# Swapping side chains in a minibinder against a SurA domain protein

The starting design was a helical minibinder of 92 residues, with no well-defined placement on its target, a bacterial SurA N-terminal domain-containing protein. All structures and binding outcomes described here were predicted by a model, not measured.

Target sequence: MSVGRSKVKKKVPVLIFFLFFSLQSAEIIETVVANLNGRAITYSEIIQEGELINIENNIPPDTALNQELKKKILDLVIFRIIAFQEAKSQNITVEDETVQKKVKTYKTNIYMPDFLKKYEISDLEFNTMIKMRLLGDKLTEDFVERRFKDKEPSYEEVTKAVSEWQKNLFKKQRLVFYSIP

Starting binder sequence: SIILRFAQKELEEEIEKLIEYLEENHGIDFDDDDDDADADNDIIKTVQEYARAFRALAEDDDDDNYSQFQFMLLFLAVLLSAIDEADDDDDD

Predicted complex (target, then binder):
């Protein structure tokens, strides 16, 4: 009956509770599907991105994703992170007006309010997400313009060059892949 | 970007070929506004939604949408693989 009189009182029960909560949180909350330069990328981030892609295409966000789609979404998430870093190093920017126009377009989608609420995405966070997308697009455009200057390439030539360029960007990173559930 | 716009038009043609393949080989009707197969064919519904989204985006060709169309083709190709797999199981 004498448990409560330590000078830091009840530390043991609180510490045990935090340990159990932490273990269950690691098991229940997230599976890490990749590590990019020390940054964990989680399964929940893949699902969130898949829902947003569906919304962008006027598809219900809870539309199921098969394993191959999940792998492609993971590559997209990784590319957007790398492209944001690469855009910064190259002084590539997008105008705030362009970001705001795109944000307004997304917010007219009927699924967007529930999506933003579900993931607790603030206005600032959403602006950053859209900016990262636009920067990735602009970085890709700049690459294509440099690669094919004064040429008229086919879509296959452009697609192959972009794919190889993205693979080279990935090779420069400390990137580890894990199983996707 | 003029180069991406040219590549985008060719990519639009490839997506249209894929949609035609799905109509001809799997009987998917992309003009059907009634969802008769919603209960058991989530993949078919998803393909129909992507094809409708593609046609709406291609019709309104104001922006450079190469990356968007590239992802649509990729997603449709992945979904086609899944449809072909299911049809092989159900073919008589």
């Amino acid at each position: 009956m004498s448990v409560g009189r330590s000078k830091v009182k009840k530390k043991v029960p609180v510490l045990i509770f935090f340990l159990f909560f932490s273990l269950q949180s690691a098991e229940i909350i997230e599976t890490v599907v990749a590590n990019l330069n020390g940054r964990a990328i989680t399964y929940s981030e893949i699902i969130q991105e898949g829902e947003l892609i569906n919304i962008e295409n006027n598809i219900p966000p809870d539309t199921a994703l098969n394993q191959e789609l999940k792998k492609k979404i993971l590559d997209l998430v990784i590319f957007r992170i790398i492209a944001f870093q690469e855009a910064k190093s190259q002084n590539i920017t997008v105008e705030d007006e362009t970001v705001q126009k795109k944000v307004k377009t997304y917010k007219t989608n009927i699924y967007m309010p529930d999506f933003l609420k579900k993931y607790e995405i603030s206005d600032l966070e959403f602006n950053t997400m859209i900016k990262m997308r636009l920067l990735g697009d602009k970085l890709t455009e700049d690459f294509v313009e440099r690669r094919f200057k004064d040429k008229e390439p086919s879509y296959e030539e452009v697609t192959k060059a972009v794919s190889e360029w993205q693979k080279n960007l990935f090779k420069k990173q400390r990137l580890v892949f894990y199983s996707i559930p | 970007s003029i180069i991406l716009r040219f590549a985008q038009k060719e990519l639009e043609e490839e997506i249209e070929k894929l949609i035609e393949y799905l109509e001809e080989n799997h009987g998917i009707d992309f003009d059907d506004d009634d969802d008769d197969a919603d209960a058991d064919n989530d993949i078919i519904k998803t393909v129909q939604e992507y094809a409708r989204a593609f046609r709406a985006l291609a019709e309104d060709d104001d922006d450079d949408n190469y990356s968007q169309f590239q992802f649509m083709l990729l997603f449709l190709a992945v979904l086609l693989s899944a449809i072909d797999e299911a049809d092989d199981d159900d073919d008589d």

Each mutant was made from the best design so far and compared with it. Swaps were always in the binder.

## A7M

A7, in the binder's first helix, had no reliable contacts and was swapped for the longer methionine. By the model's reckoning, the A7M mutant was a weaker binder than the starting design. Its placement was also uncertain, so contacts could not explain the drop.

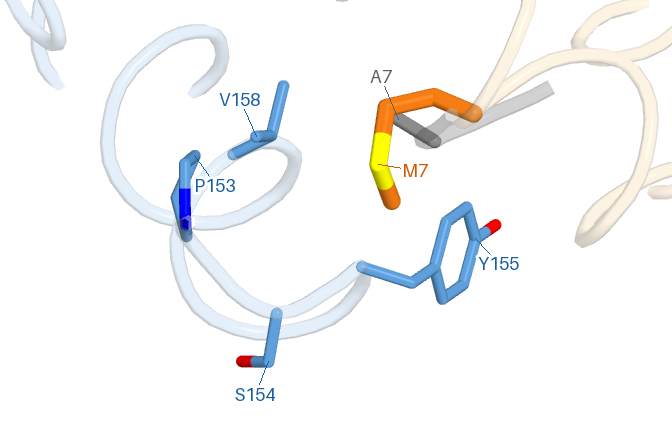
A7M beside target P153, S154, Y155 and V158, with the old side chain gray, the new one orange and target residues blue. Throughout, dashed lines are the polar contacts of just the one model drawn; the text follows the consensus of the predictions, so the two can differ.

## A7D

The same alanine became a negatively charged aspartate. The A7D swap compromised predicted affinity for the target. The binder still had no definite seat, leaving the cause unclear, and A7 stayed.

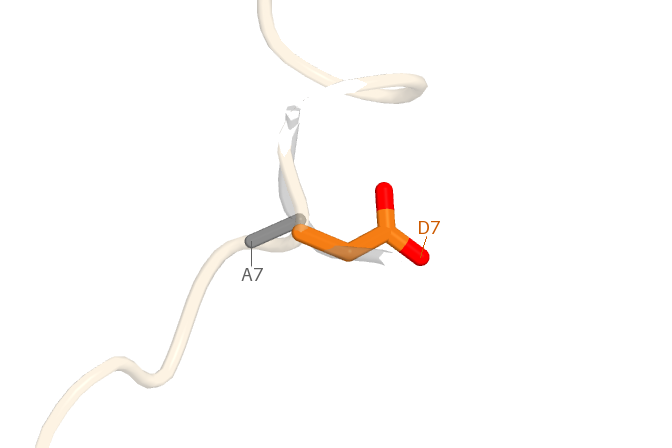
A7D, with the old binder laid onto the new pose and no target residue close enough to draw.

## S1N

S1, at the binder's N-terminus and without an identifiable partner, became asparagine. The computed effect of S1N on binding was detrimental. No trustworthy interface emerged to explain why, and the starting design was retained.

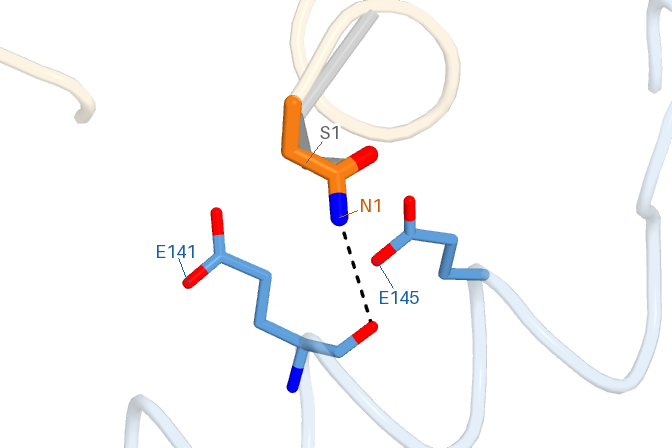
S1N with target E141 and E145.

## E49I

In the binder's second helix, E49 likewise had no dependable contacts and was swapped for isoleucine. Under E49I, predicted affinity moved sharply upward, and this mutant became the best design so far.

The binder now had a defined position, with I49 against target I59 and T63. A branched hydrocarbon probably suited that patch better than a carboxylate, which is costly to withdraw from water.

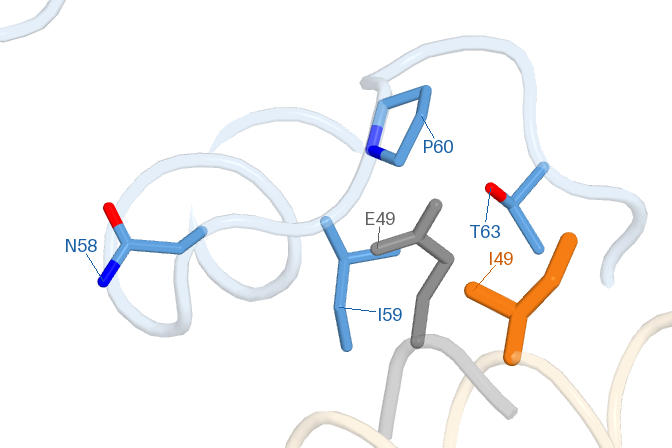
E49I with target N58, I59, P60 and T63.

## E10D

E10, in the binder's first helix, lay against target S154 and Y155 and hydrogen-bonded to the latter's backbone. It was shortened to aspartate. The model suggested that E10D left affinity far lower than before, so E10 stayed.

The binder lost its defined placement. Aspartate has the same charge with less reach, which may have been too little in this version of the design.

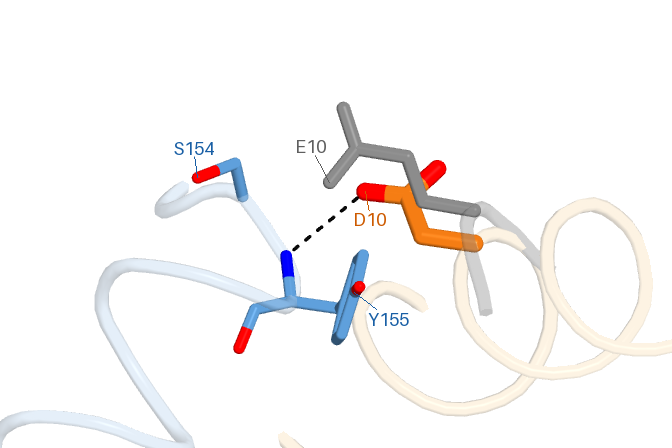
E10D with target S154 and Y155.

## F6H, Y50S, F69R and A77R

Binder F6 touched target E152, while binder Y50 hydrogen-bonded to target N54 and nestled against I59 and L69. In the third helix, F69 met target Y155 and V158, and A77 met target K72. By the model's reckoning, the mutant with all four swaps was a much weaker binder than the best design so far, and it was dropped.

The binder shifted. Its H6 and R69 had no stable partners, S50 only grazed target I59, and R77 only grazed target Y155. Losing large hydrophobic surfaces probably hurt, though no single swap could be blamed.

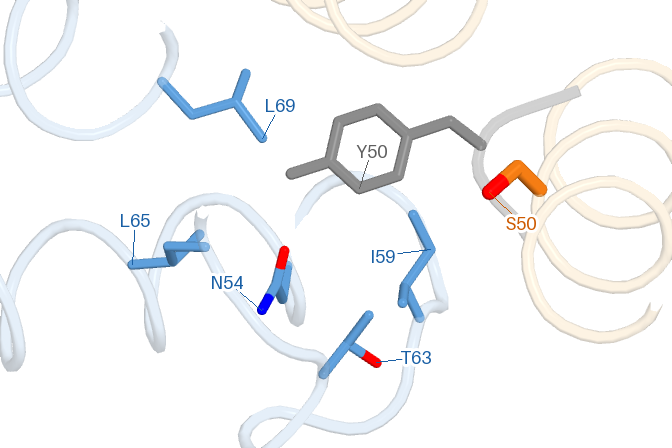
Y50S with target N54, I59, T63, L65 and L69.

## I49D, Y66F, S67A and Q70A

Binder I49 rested on target I59 and T63. In the third helix, Y66 lay against target D137, T140 and E141, its backbone hydrogen-bonding to the last. Binder S67 hydrogen-bonded to target E56, and Q70 touched target L76. Together, the swaps severely compromised predicted affinity and were discarded.

Binder D49 merely brushed target I59 and P60, A67 and A70 had no lasting contacts, and F66 moved to target V158 and T159. An acid at position 49 may again have been unsuitable, but its effect could not be separated from the other changes.

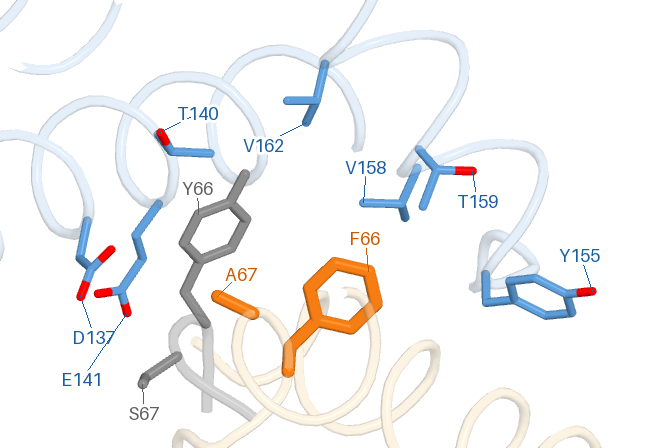
Y66F and S67A with target D137, T140, E141, Y155, V158 and T159.

## L4F, E14K, A53V and F71L

In the first helix, L4 touched target E141 and V144, and E14 touched target Y155. Binder A53 and F71 both met target I59, with F71 also reaching target N57. The modelled effect of these swaps on binding was strongly detrimental, and none was kept.

The mutant could not be placed reliably. Larger side chains at positions 4 and 53 might have crowded the interface, but there were no firm contacts to confirm this.

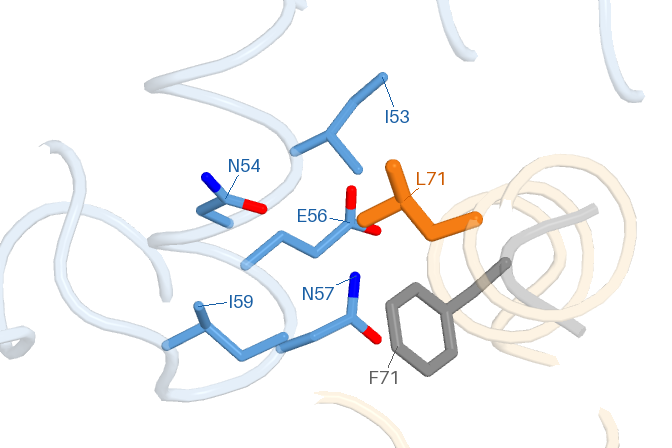
F71L, with the mutant laid onto the earlier design's pose, beside target I53, N54, E56, N57 and I59.

## I49R

Binder I49, still against target I59 and T63, became arginine. Under I49R, the expected affinity of the binder moved downward, so isoleucine stayed.

R49 touched target I59, P60 and T63 and hydrogen-bonded to the threonine. However, the binder shifted, taking its F6 off target E152, Y50 off target L69 and Y66 off target D137. Those losses apparently outweighed the new contacts, which is why a swap must be judged across the whole interface.

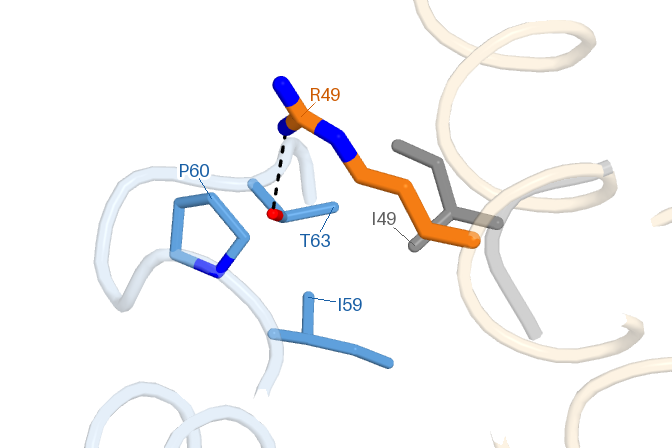
I49R with target I59, P60 and T63.

## S1N, I3P, I43L and I49R

Binder S1 skimmed target E145, and I3 sat among target V144, E145, F148 and P153. In the second helix, I43 just reached target N66, while I49 met target I59 and T63. The model suggested that the four swaps left affinity higher than before, and all were carried forward in the new best design so far.

Binder N1 hydrogen-bonded to the backbone of target E141, P3 rested on target F148 and P153, and L43 settled against target N66. R49 kept the hydrogen bond to target T63 seen in the single mutant and now formed a salt bridge with target D62. Since S1N and I49R had each fared poorly alone, their value probably depended on the surrounding sequence. Proline, often tolerated at the start of a helix, may have helped position the N-terminus.

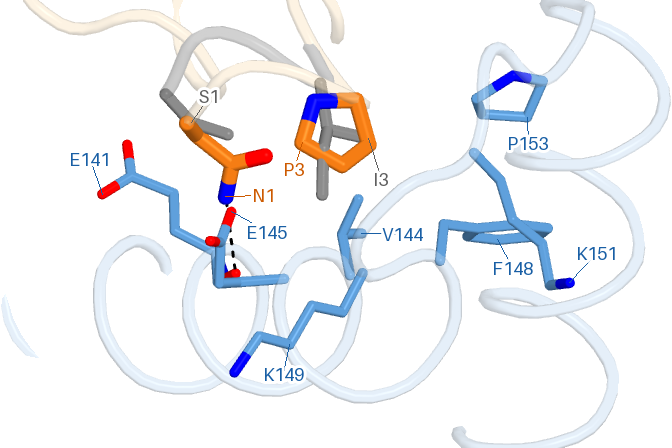
I3P and S1N with target E141, V144, E145, F148 and P153.

## Y66A

Binder Y66, lying against target D137, T140 and E141, was cut back to alanine. By the model's reckoning, the Y66A mutant bound far more weakly than the best design so far, and tyrosine was retained.

A66 had no persistent contact. Binder N1 also lost its hydrogen bond to target E141, and binder L76 left target Y155. The tyrosine therefore seemed both to supply local packing and to steady other parts of the interface.

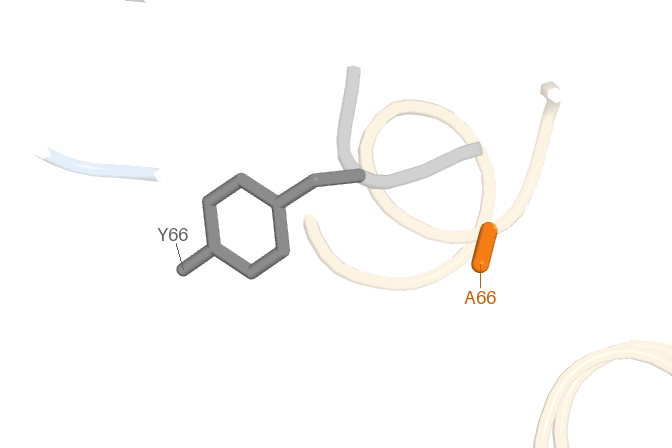
Y66A, with the old binder laid onto the new pose and no target residue near enough to show.

## N1S, E10S, D64N and S67R

Binder N1 and E10 hydrogen-bonded to the target backbone at E141 and Y155, respectively. In a binder loop, D64 formed a salt bridge with target K102, while nearby S67 brushed target D137. The combined swaps greatly compromised computed affinity and were not kept.

Binder R67 gained a salt bridge with target D137, S1 hydrogen-bonded to target E145, and S10 preserved the bond to target Y155. But N64 had no stable partner, and the binder shifted, breaking the bridge from R49 to target D62. The new charge pair apparently could not offset the wider disruption.

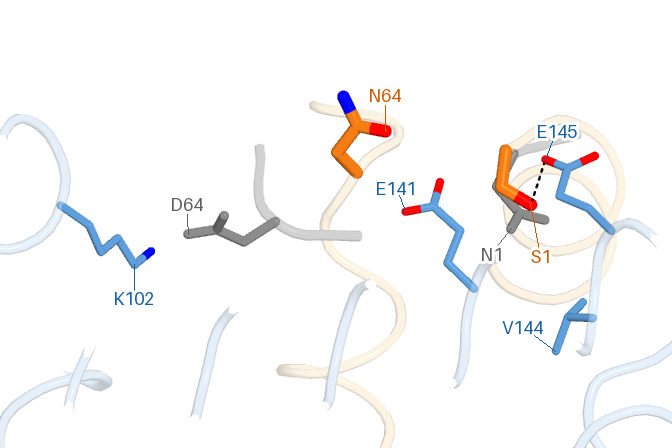
N1S and D64N with target K102, E141, V144 and E145.

## N1S

Binder N1, bonded to the backbone of target E141, was next returned to serine on its own. The predicted effect of N1S on binding was highly detrimental, so asparagine stayed.

S1 hydrogen-bonded to target E145 instead, and the binder moved. Its L43 left target N66, R49 lost the bridge to target D62, and Y50 lost packing against target N54. Asparagine likely helped hold this particular arrangement, although it had not helped the unplaced starting design. This swap might also explain much of the preceding mutant's decline.

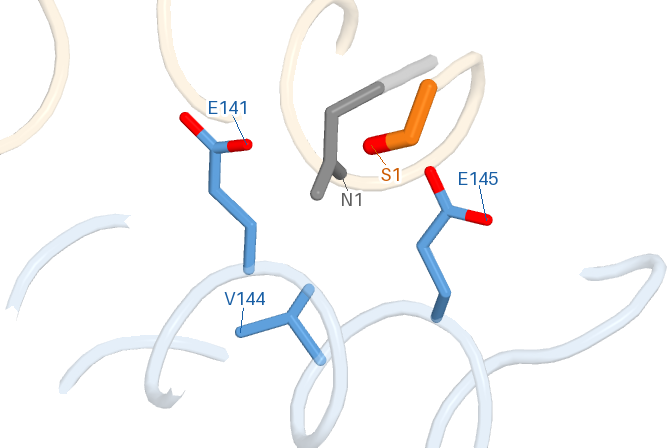
N1S with target E141, V144 and E145.

## E10D in the design carrying N1, P3, L43 and R49

Binder E10 still touched target S154 and Y155, with a hydrogen bond to the tyrosine's backbone, when it was again shortened to aspartate. Under E10D, modelled affinity hardly moved, and the best design so far kept E10.

D10 lost packing against target Y155 but preserved the hydrogen bond, and binder A7 gained a backbone-to-backbone bond with target P153. The swaps adopted since the earlier E10D mutant may have steadied the binder enough to tolerate a shorter side chain.

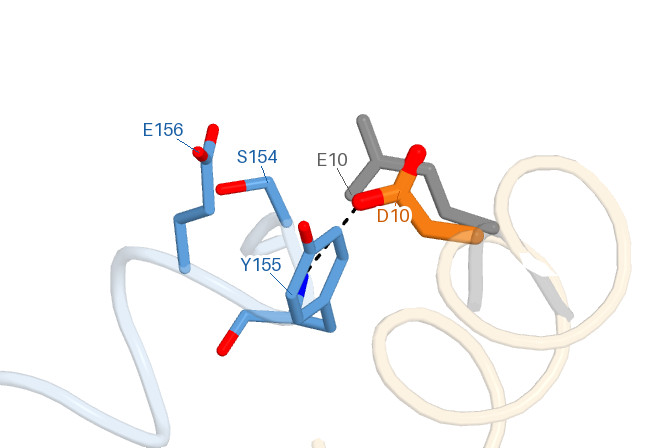
E10D with target S154, Y155 and E156.

## E10R, D64Y, Y66F and F71L

Binder E10 bonded to the backbone of target Y155, and D64 paired with target K102. Binder Y66 covered target D137, T140 and E141, while F71 met target N57 and I59. The model suggested that these swaps left affinity much lower than before, and they were rejected.

Binder R10 formed a salt bridge with target E156 but lacked the backbone bond, and Y64 only skimmed target E56. F66 again moved to target V158, while L71 turned to target I53 and L76. The repeated move of F66 hinted that the tyrosine hydroxyl helped place the ring, though Y66F was never tested alone.

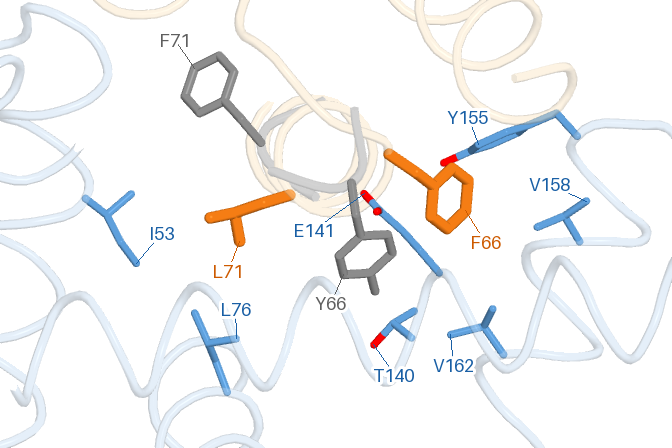
Y66F and F71L with target I53, L76, T140, E141, Y155 and V158.

## F6E, L11V, E14K and F69V

Binder F6 touched target E152. Binder L11, E14 and F69 all gathered around target Y155, with F69 also reaching target V158. By the model's reckoning, this mutant was a far weaker binder than the best design so far, and it was set aside.

The binder shifted, its E6, V11 and K14 made no lasting contacts, and V69 retained only target Y155. Smaller side chains probably covered that ring less well, and E6 may have been repelled by target E152, but the individual effects were unresolved.

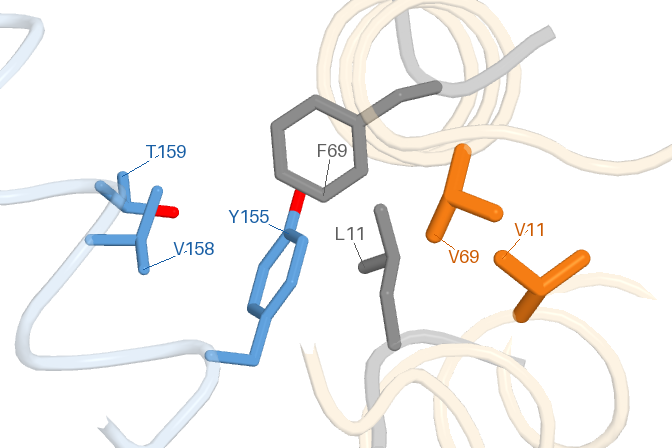
F69V and L11V with target Y155, V158 and T159.

## The final design

The best design overall carried S1N, I3P, I43L and E49R, the last reached by way of isoleucine. It had a confidently modelled interface and was predicted to bind far better than the start.

Final binder sequence: NIPLRFAQKELEEEIEKLIEYLEENHGIDFDDDDDDADADNDLIKTVQRYARAFRALAEDDDDDNYSQFQFMLLFLAVLLSAIDEADDDDDD

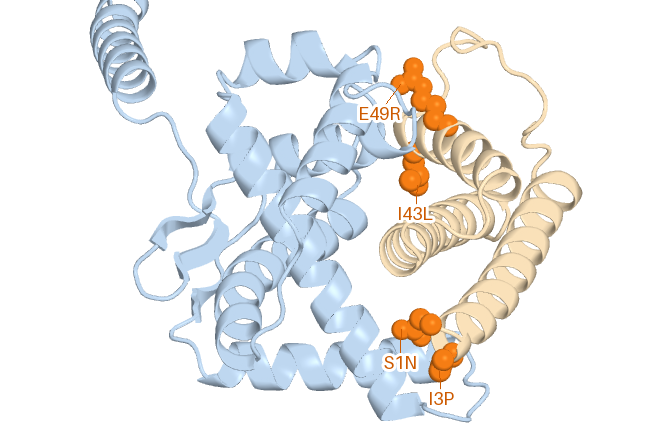
The final complex, with the target pale blue, the binder pale orange and side chains that differ from the start as orange spheres.

## What this target wants from a binder

The predictions favored a binder that engaged two stretches of the target. Along target I53 to K72, binder Y50 and F71 laid aromatic rings against target I59, supported by nonpolar L43, A53, L74, A77 and V78. Position 49 suited isoleucine, or arginine when the accompanying swaps were present and it reached target D62. Designs with an acid there fared poorly.

Along target D137 to V158, single swaps gave the clearest support to tyrosine at binder position 66 and, in the final arrangement, asparagine at position 1. Binder P3 fitted against target F148 and P153, while binder A7, L11, F69 and L76 provided nonpolar surface around target Y155. Position 10 favored a side chain able to hydrogen-bond to that tyrosine's backbone, with glutamate more dependable than aspartate.

The predictions argued against trimming binder Y66 or N1 and, less certainly because the swaps came in groups, against replacing the other interface aromatics or removing the charge of D64. They also disfavored new hydrogen bonds or salt bridges that came at the cost of established contacts elsewhere.